Substitutions in a nanobody against Acinetobacter baumannii TraE

This site on TraE, a type IV conjugative transfer system protein, posed a problem of mixed chemistry. Aromatic and aliphatic side chains lay among lysines, arginines and glutamates, so a binder had to cover nonpolar surface while finding partners for charges of both signs. All structures and outcomes here were computed, and none was measured by experiment.

Target sequence: VLARSVKTIIKPSDNSGPTYILGSTSANKEYYLDFSNYVINYLFNVTPINVSKNFEKILGITCEPSFPQIQKYLSQSEAQIKREGLTSVWSSSGAFTFQEADKAITIEGTRKTYLADRLVSEKSQKIQTKFVMSKGTICLYSLNEVKDEIATQ

Starting nanobody: AVQLQASGGGFVQPGGSLRLSCAASGFTNVILLMGWFRQAPGKEREFVSAINLRGTSTYYADSVKGRFTISRDNSKNTVYLQMNSLRAEDTATYYCAANDDPYGLVDSPEFYDYWGQGTQVTVSS

In silico complex, binder last:
């Protein structure tokens, strides 16, 4: 008996967003891109007040094998945000790449960090998320900053 | 240019003490975390200790907990590592590191963007 790919097509009724195509182990890039934006927005749009709940949402979609590592990263970041009273704001440039083999999305943007109303840091970053899709369910497998190599001499 | 200047290393007998200093200059951003890593010959660089901007959170590797104390003087942008009860296995080059970003793992060298040249600590048995 040949195994058949079963795909679910999700189309928003108001034409406001992309059509998703979901299989048991993969989806179209639009689905992965939207989950990447979900993660990055909850990660980088934070204040001392909302950071705990934002990071709970990221952990809620984190793959079980990755949970200890991602939890440690988020917990230590949260502690600094709360103790120093920092606000972080993310602005996506709109540029992204998709690597289908790894289910990896790399998104470019600018992250500004404030102490009260004072801008204390502004960084251009590329953030890569990788996802696993199993039995039609997506989870976050890894989250990394991609740094360009700097040529020396 | 951002610079971290580590000092205070030297030779000491087991059980002795040393105090390391790391002065930061040339930063255009606010330094959020400063810390110390060490590397013995033939080994990977390992985390020792870190302290946040206000000095309210301190972090220690298990191997130094209770013996080393980290502190920070924000008026001088300087971090100190008081090393007591030194052992032969503490022999290493000690590197000061800093970042200006709240996102990261305190004990991972890849999340520190700024590094000093290092200072040698030798504990002779």
């Amino acid at each position: 008996v040949l195994a058949r790919s079963v795909k679910t097509i999700i189309k928003p009724s108001d034409n406001s967003g992309p059509t998703y195509i979901l299989g048991s182990t993969s989806a179209n890039k639009e689905y992965y891109l939207d989950f990447s934006n979900y993660v990055i927005n909850y990660l980088f749009n934070v204040t001392p007040i909302n950071v705990s709940k934002n990071f709970e949402k990221i952990l809620g979609i984190t793959c079980e094998p990755s949970f200890p590592q991602i939890q440690k990263y988020l917990s230590q970041s949260e502690a600094q945000i709360k103790r120093e009273g920092l606000t972080s704001v993310w602005s996506s440039s709109g540029a992204f790449t998709f690597q289908e083999a790894d289910k990896a999305i790399t998104i470019e943007g600018t992250r500004k960090t404030y102490l009260a109303d004072r801008l204390v840091s502004e960084k251009s970053q590329k953030i890569q998320t990788k996802f696993v899709m199993s039995k039609g369910t997506i989870c976050l497998y890894s989250l990394n900053e991609v740094k360009d190599e700097i040529a020396t001499q | 240019a951002v610079q971290l200047q580590a000092s205070g290393g030297g030779f000491v007998q087991p059980g002795g003490s040393l105090r390391l200093s790391c002065a930061a200059s040339g930063f255009t951003n606010v330094i959020l975390l400063m810390g110390w890593f060490r590397q013995a010959p033939g080994k990977e660089r390992e985390f020792v200790s870190a302290i946040n901007l206000r000095g309210t959170s301190t972090y220690y590797a298990d191997s130094v907990k209770g013996r080393f104390t980290i502190s920070r003087d924000n008026s001088k942008n300087t971090v100190y590592l008081q090393m007591n009860s030194l052992r032969a296995e503490d022999t290493a080059t000690y590197y000061c590191a800093a970042n200006d970003d709240p996102y990261g793992l305190v004990d991972s060298p890849e999340f520190y963007d700024y590094w000093g040249q290092g200072t040698q600590v030798t504990v002779s048995s």

Residues were numbered sequentially along each chain, without an antibody scheme. Each variant was made from the running best, initially the starting nanobody, and compared with it.

1. The thing to know about S57D+D100F is that it left predicted binding about the same. In CDR2, Asp57 replaced serine's hydrogen bond to target Arg83 with a salt bridge. In CDR3, Phe100 gave up a salt bridge to target Lys123 and only grazed Ser121. Gain and loss may have cancelled, and neither substitution was kept.

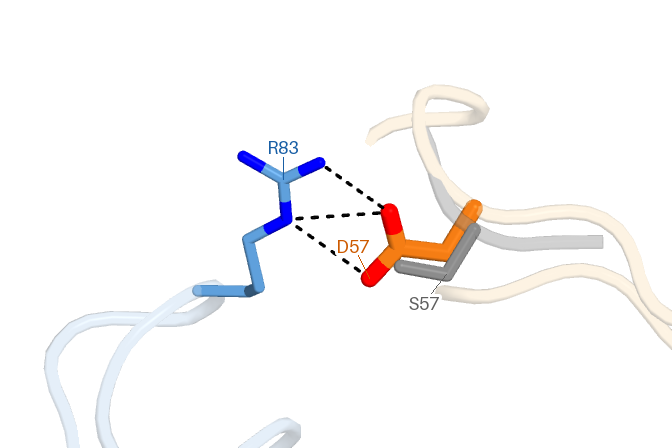
S57D beside target Arg83, with the old side chain gray, the new one orange and target residues blue. Only one of the repeated predictions is pictured each time, with dashes for its possible hydrogen bonds; only those that persist from model to model count as bonds in the text.

2. All told, the L32F+G104F variant was predicted to bind more strongly, and it became the running best. In CDR1, Phe32 rested against target Leu86, which leucine had hardly reached. Phe104 kept the backbone hydrogen bond to target Ser77 and added packing against Gln80, while binder Pro102 lost contact with target Ile81. Either ring could have supplied the gain.

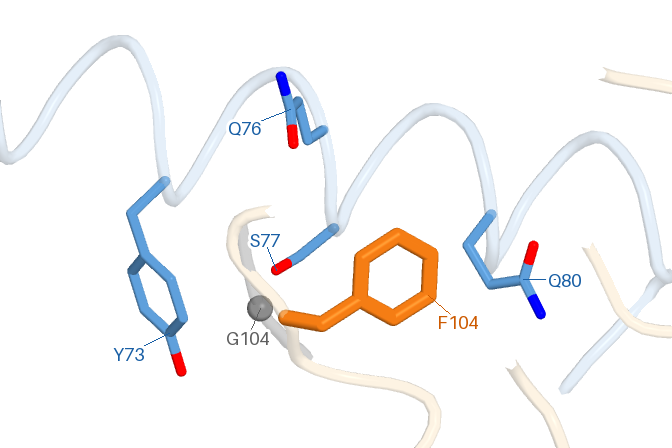
G104F with target Tyr73, Gln76, Ser77 and Gln80.

3. Given P102R+Y103R, the binder was expected to bind far worse, and the pair was dropped. Pro102 had lain against target Leu86. Tyr103 had nestled among target Leu43, Phe44, Tyr73, Ser77, Ile81 and Arg111, hydrogen bonding to the Leu43 backbone. The variant could not be placed reliably, plausibly because this largely nonpolar pocket tolerated added positive charge poorly.

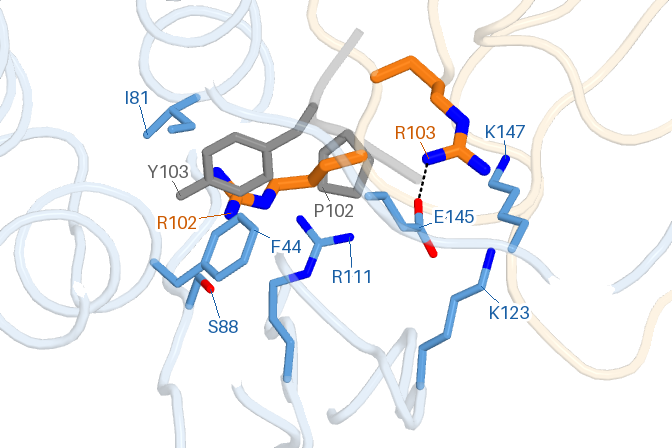
P102R+Y103R with target Phe44, Ile81, Arg111 and Glu145.

4. F104G+S108D strengthened the modelled interaction and was carried forward. The restored Gly104 gave up packing against target Gln80 but still bonded to Ser77, and Asp108 found no lasting partner. Binder Leu105 gained contact with target Gln76, and binder Tyr59 a hydrogen bond to target Arg83. Removing the ring may have let the loop settle, though an electrostatic contribution from Asp108 could not be excluded.

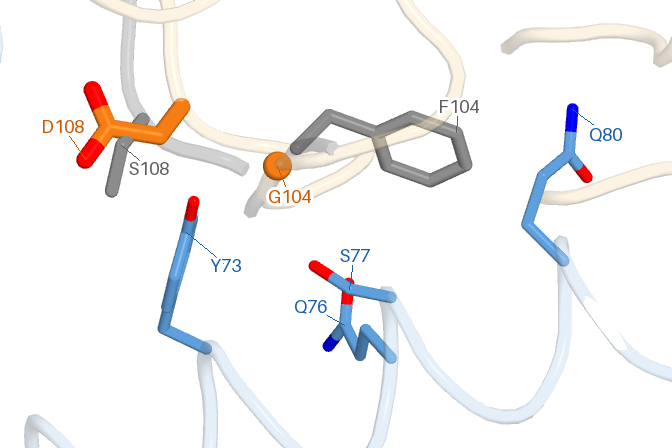
F104G+S108D with target Tyr73, Gln76, Ser77 and Gln80.

5. Overall, the F32L+Y59E variant bound more weakly in the prediction and was set aside. Phe32 had by then spanned target Leu86, Val120 and Ser121, whereas leucine merely brushed Leu86. Glu59 lost tyrosine's hydrogen bond to target Arg83 and formed no stable salt bridge in its place. Either loss could have outweighed the contacts gained elsewhere.

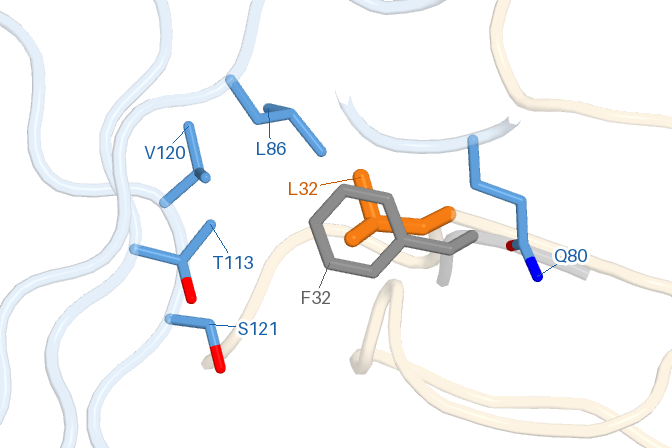
F32L with target Leu86, Val120 and Ser121.

6. With R54Q+P102A, the binder was expected to bind about as well as before, and the running best stood. Gln54 exchanged a salt bridge with target Glu84 for a hydrogen bond and packing, and the backbone of binder Leu53 also bonded to that glutamate. Ala102 had little of proline's contact with target Leu86, a loss the new polar contacts may have offset.

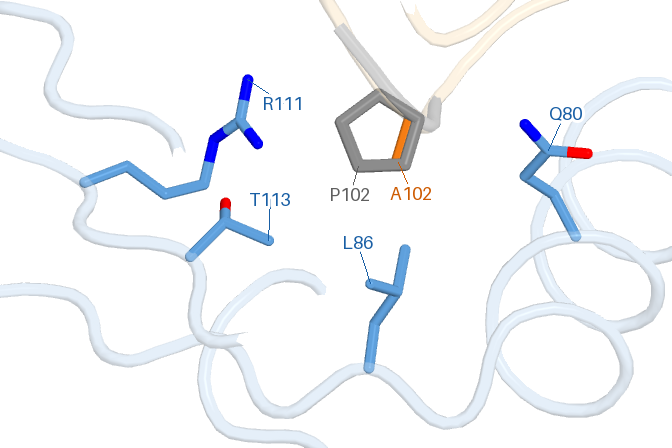
P102A with target Gln80, Leu86, Arg111 and Thr113.

7. The point about V30M+L105H is that it greatly weakened the predicted interaction, so it was not kept. Met30 preserved valine's backbone hydrogen bond and packing with target Val120. Leu105 had covered target Lys72, Tyr73 and Gln76, but the more polar histidine retained only Lys72, making it the likelier cause.

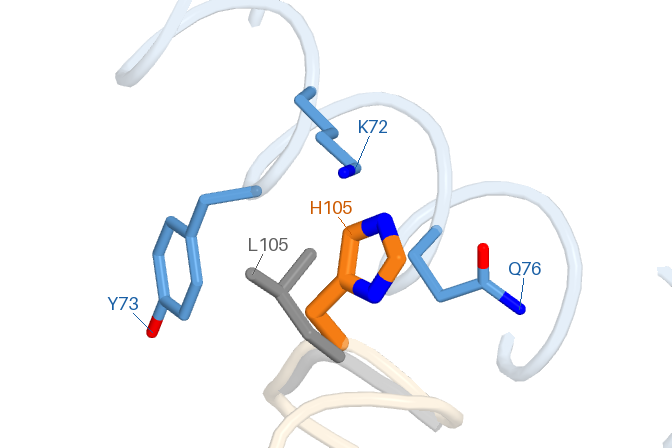
L105H with target Lys72, Tyr73 and Gln76.

8. On balance, the Y103F+G104F variant was computed to bind more weakly and was discarded. Phe103 still filled the pocket but, lacking the hydroxyl, lost the hydrogen bond to the target Leu43 backbone. Phe104 again reached target Gln80, while binder Leu105 lost target Gln76 and CDR2 lost contacts with target Arg83. Both substitutions may have contributed.

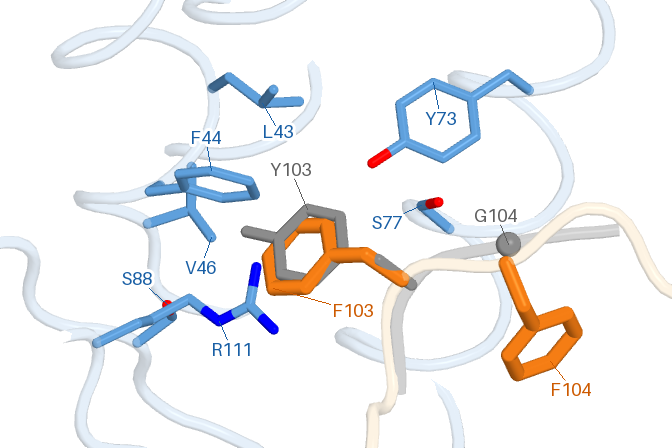
Y103F+G104F with target Leu43, Phe44, Tyr73 and Ser77.

9. A binder given D100E+G104E was expected to bind far worse, and neither substitution was retained. Asp100 had made a salt bridge to target Lys123 and a backbone hydrogen bond to Ser121. Glutamate lost these despite its identical charge, suggesting that length mattered. Glu104 kept the backbone bond to target Ser77 but brought a charge with no partner.

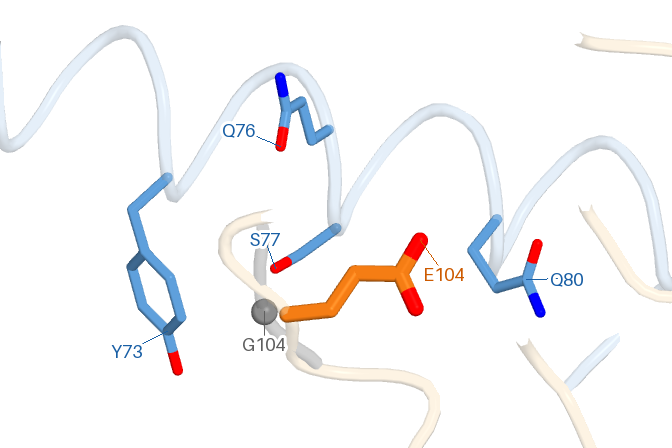
G104E with target Tyr73, Gln76, Ser77 and Gln80.

10. D100A+G104N sharply weakened the modelled interaction and was dropped. Ala100 lost aspartate's bonds to target Lys123 and Ser121, and Asn104 lost the backbone bond to target Ser77. Binder Asn29 and Val30 also lost their hydrogen bonds to the target strand at Glu122 and Val120, so the disturbance apparently spread to CDR1.

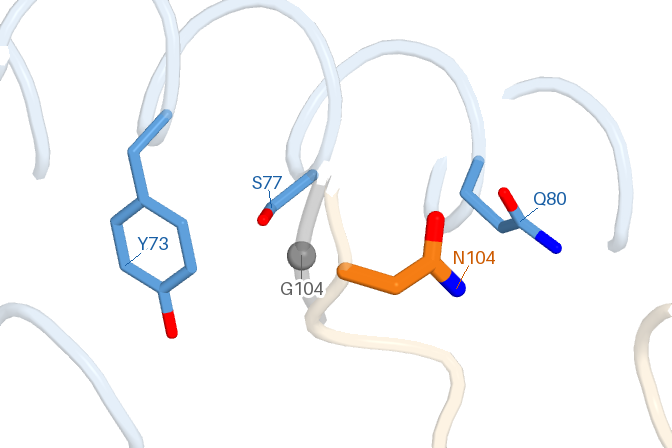
G104N with target Tyr73, Ser77 and Gln80.

11. All told, the Y103F+L105F variant was predicted to bind far more weakly and was rejected. Phe103 again lacked the bond to the target Leu43 backbone. Phe105 touched target Lys72 and Tyr73 but not Gln76, so a flat ring perhaps fitted this helix less well than branched leucine.

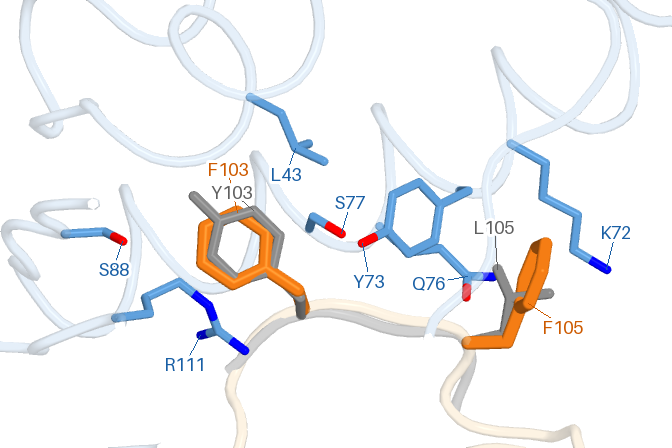
Y103F+L105F with target Leu43, Lys72, Tyr73 and Gln76.

12. Given D101Q+Y103W, the binder was expected to bind worse, leaving the running best unchanged. Gln101 traded a salt bridge with target Arg111 for hydrogen bonds to Arg111 and Gln125. Trp103 kept the bond to target Leu43 and additionally reached Val46 and Ser88. Although binder Tyr59 lost its bond to target Arg83, the contacts did not clearly explain the decline.

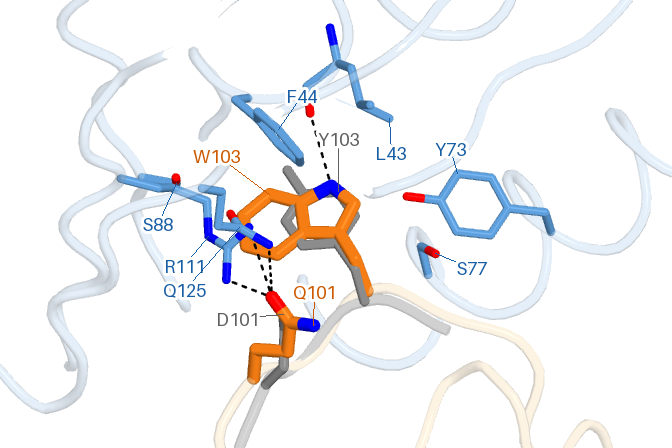
D101Q+Y103W with target Leu43, Phe44, Arg111 and Gln125.

13. The thing to know about F32S+D113E is that it greatly weakened predicted binding, and it was not adopted. Small, polar Ser32 lost all of the ring's packing against target Leu86, Val120 and Ser121. Glu113 moved a salt bridge from target Lys147 to Lys123. The uncovered nonpolar patch seemed the larger cost, though it was not tested alone.

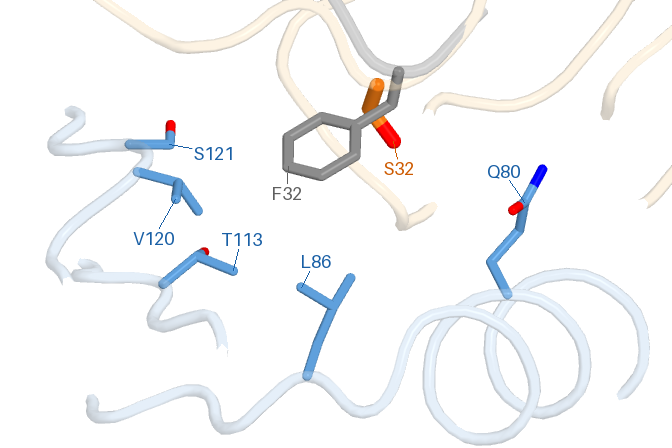
F32S with target Leu86, Val120 and Ser121.

14. Overall, the D101Q+P102F variant was computed to bind much more weakly and was set aside. Gln101 replaced the salt bridge to target Arg111 with hydrogen bonds to Arg111, Gln125 and Glu145. Phe102 reached target Ile81 and Thr113 as well as Leu86. These richer contacts did not account for the result; losing proline's backbone constraint was one possibility.

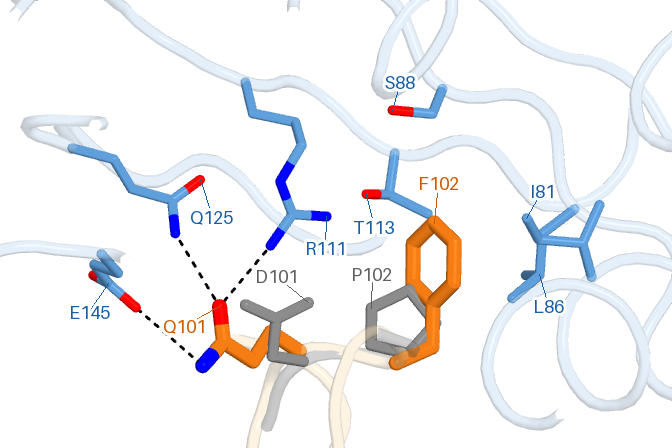
D101Q+P102F with target Ile81, Leu86, Arg111 and Gln125.

15. With D101S+E110W, the binder was expected to bind better, and this became the running best. Asp101 had paired with target Arg111 but also sat near the like charge of Glu145. Neutral serine hydrogen bonded to Arg111, presumably without that repulsion. Where Glu110 had scarcely met target Lys147, Trp110 lay against Glu145 and Lys147 and bonded to the lysine through its own backbone. The two contributions were not separated.

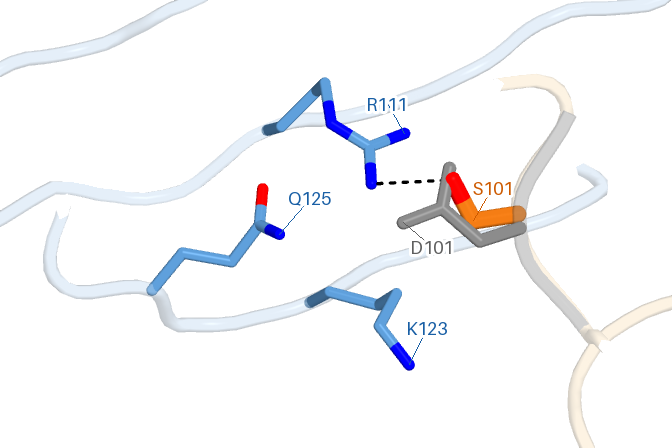
D101S with target Arg111, Lys123 and Gln125.

16. N29R+L105H severely weakened the predicted interaction and was discarded. Asn29 had touched target Ser121 and hydrogen bonded to the Glu122 backbone, while Leu105 had covered target Lys72, Tyr73 and Gln76. No trustworthy binding geometry emerged for the variant. His105 had also accompanied a large loss in variant 7, but Arg29 may have shared the blame.

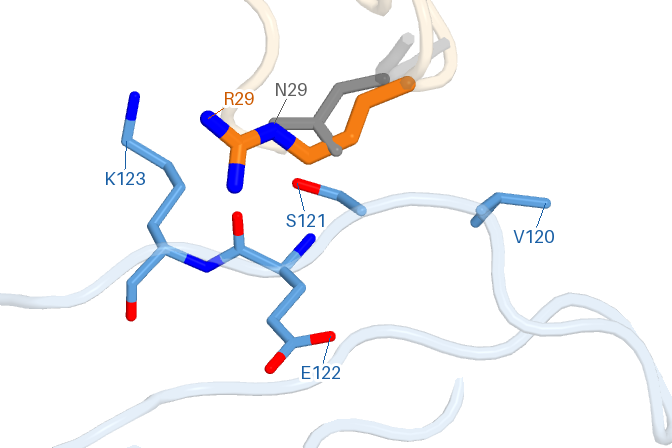
N29R, laid onto the earlier design's pose, with target Val120, Ser121, Glu122 and Lys123.

17. On balance, the V30I+P102M variant was predicted to bind more weakly and was not kept. Ile30 reproduced valine's contacts with target Val120, and Met102 added target Ile81 to Leu86 and Thr113. However, binder Arg54 and Trp110 lost their packing against target Glu84 and Glu145, respectively, hinting that added bulk had shifted the fit.

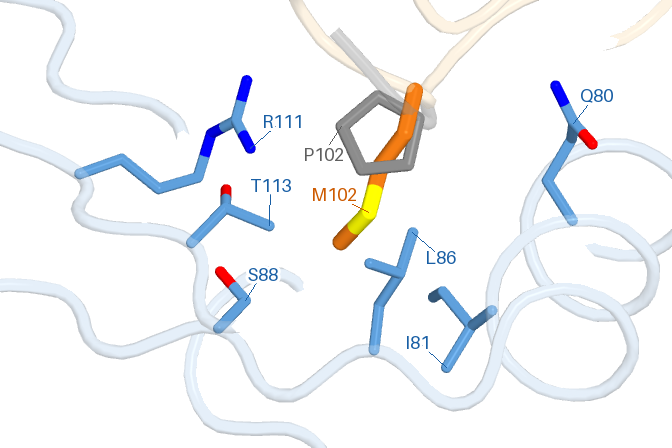
P102M with target Ile81, Leu86 and Thr113.

The best design overall was variant 15, carrying L32F+D101S+S108D+E110W relative to the start. It was predicted to bind far better than the starting nanobody, with a confidently modelled interface.

Final sequence: AVQLQASGGGFVQPGGSLRLSCAASGFTNVIFLMGWFRQAPGKEREFVSAINLRGTSTYYADSVKGRFTISRDNSKNTVYLQMNSLRAEDTATYYCAANDSPYGLVDDPWFYDYWGQGTQVTVSS

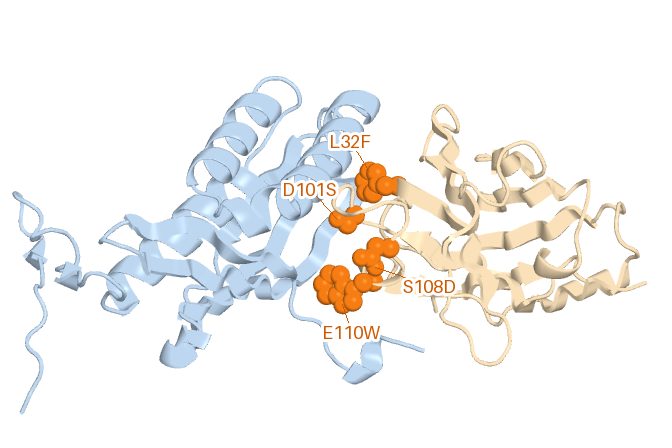
The whole final complex, with the target pale blue, the binder pale orange and side chains that differ from the start as orange spheres.

The predictions favored an interface centered on CDR3, with Tyr103 filling the pocket around target Phe44 and Ile81 and bonding to the Leu43 backbone. Beside it they favored a compact residue at binder position 102, glycine at 104, and leucine at 105 against the target helix. They also favored aromatic rings at binder positions 32, over target Leu86 and Val120, and 110, against target Glu145 and Lys147. The preferred polar pairings were binder Asp100 with target Lys123, small neutral Ser101 with target Arg111, and CDR2 hydrogen bond donors with target Glu84.

The predictions disfavored arginine at binder positions 102 and 103, bulk at 102, replacement of Tyr103 even by another aromatic, rings at 105, a smaller residue at 32, and changing Asp100 and Gly104 together. Because substitutions came in pairs, each single-position preference remained an inference.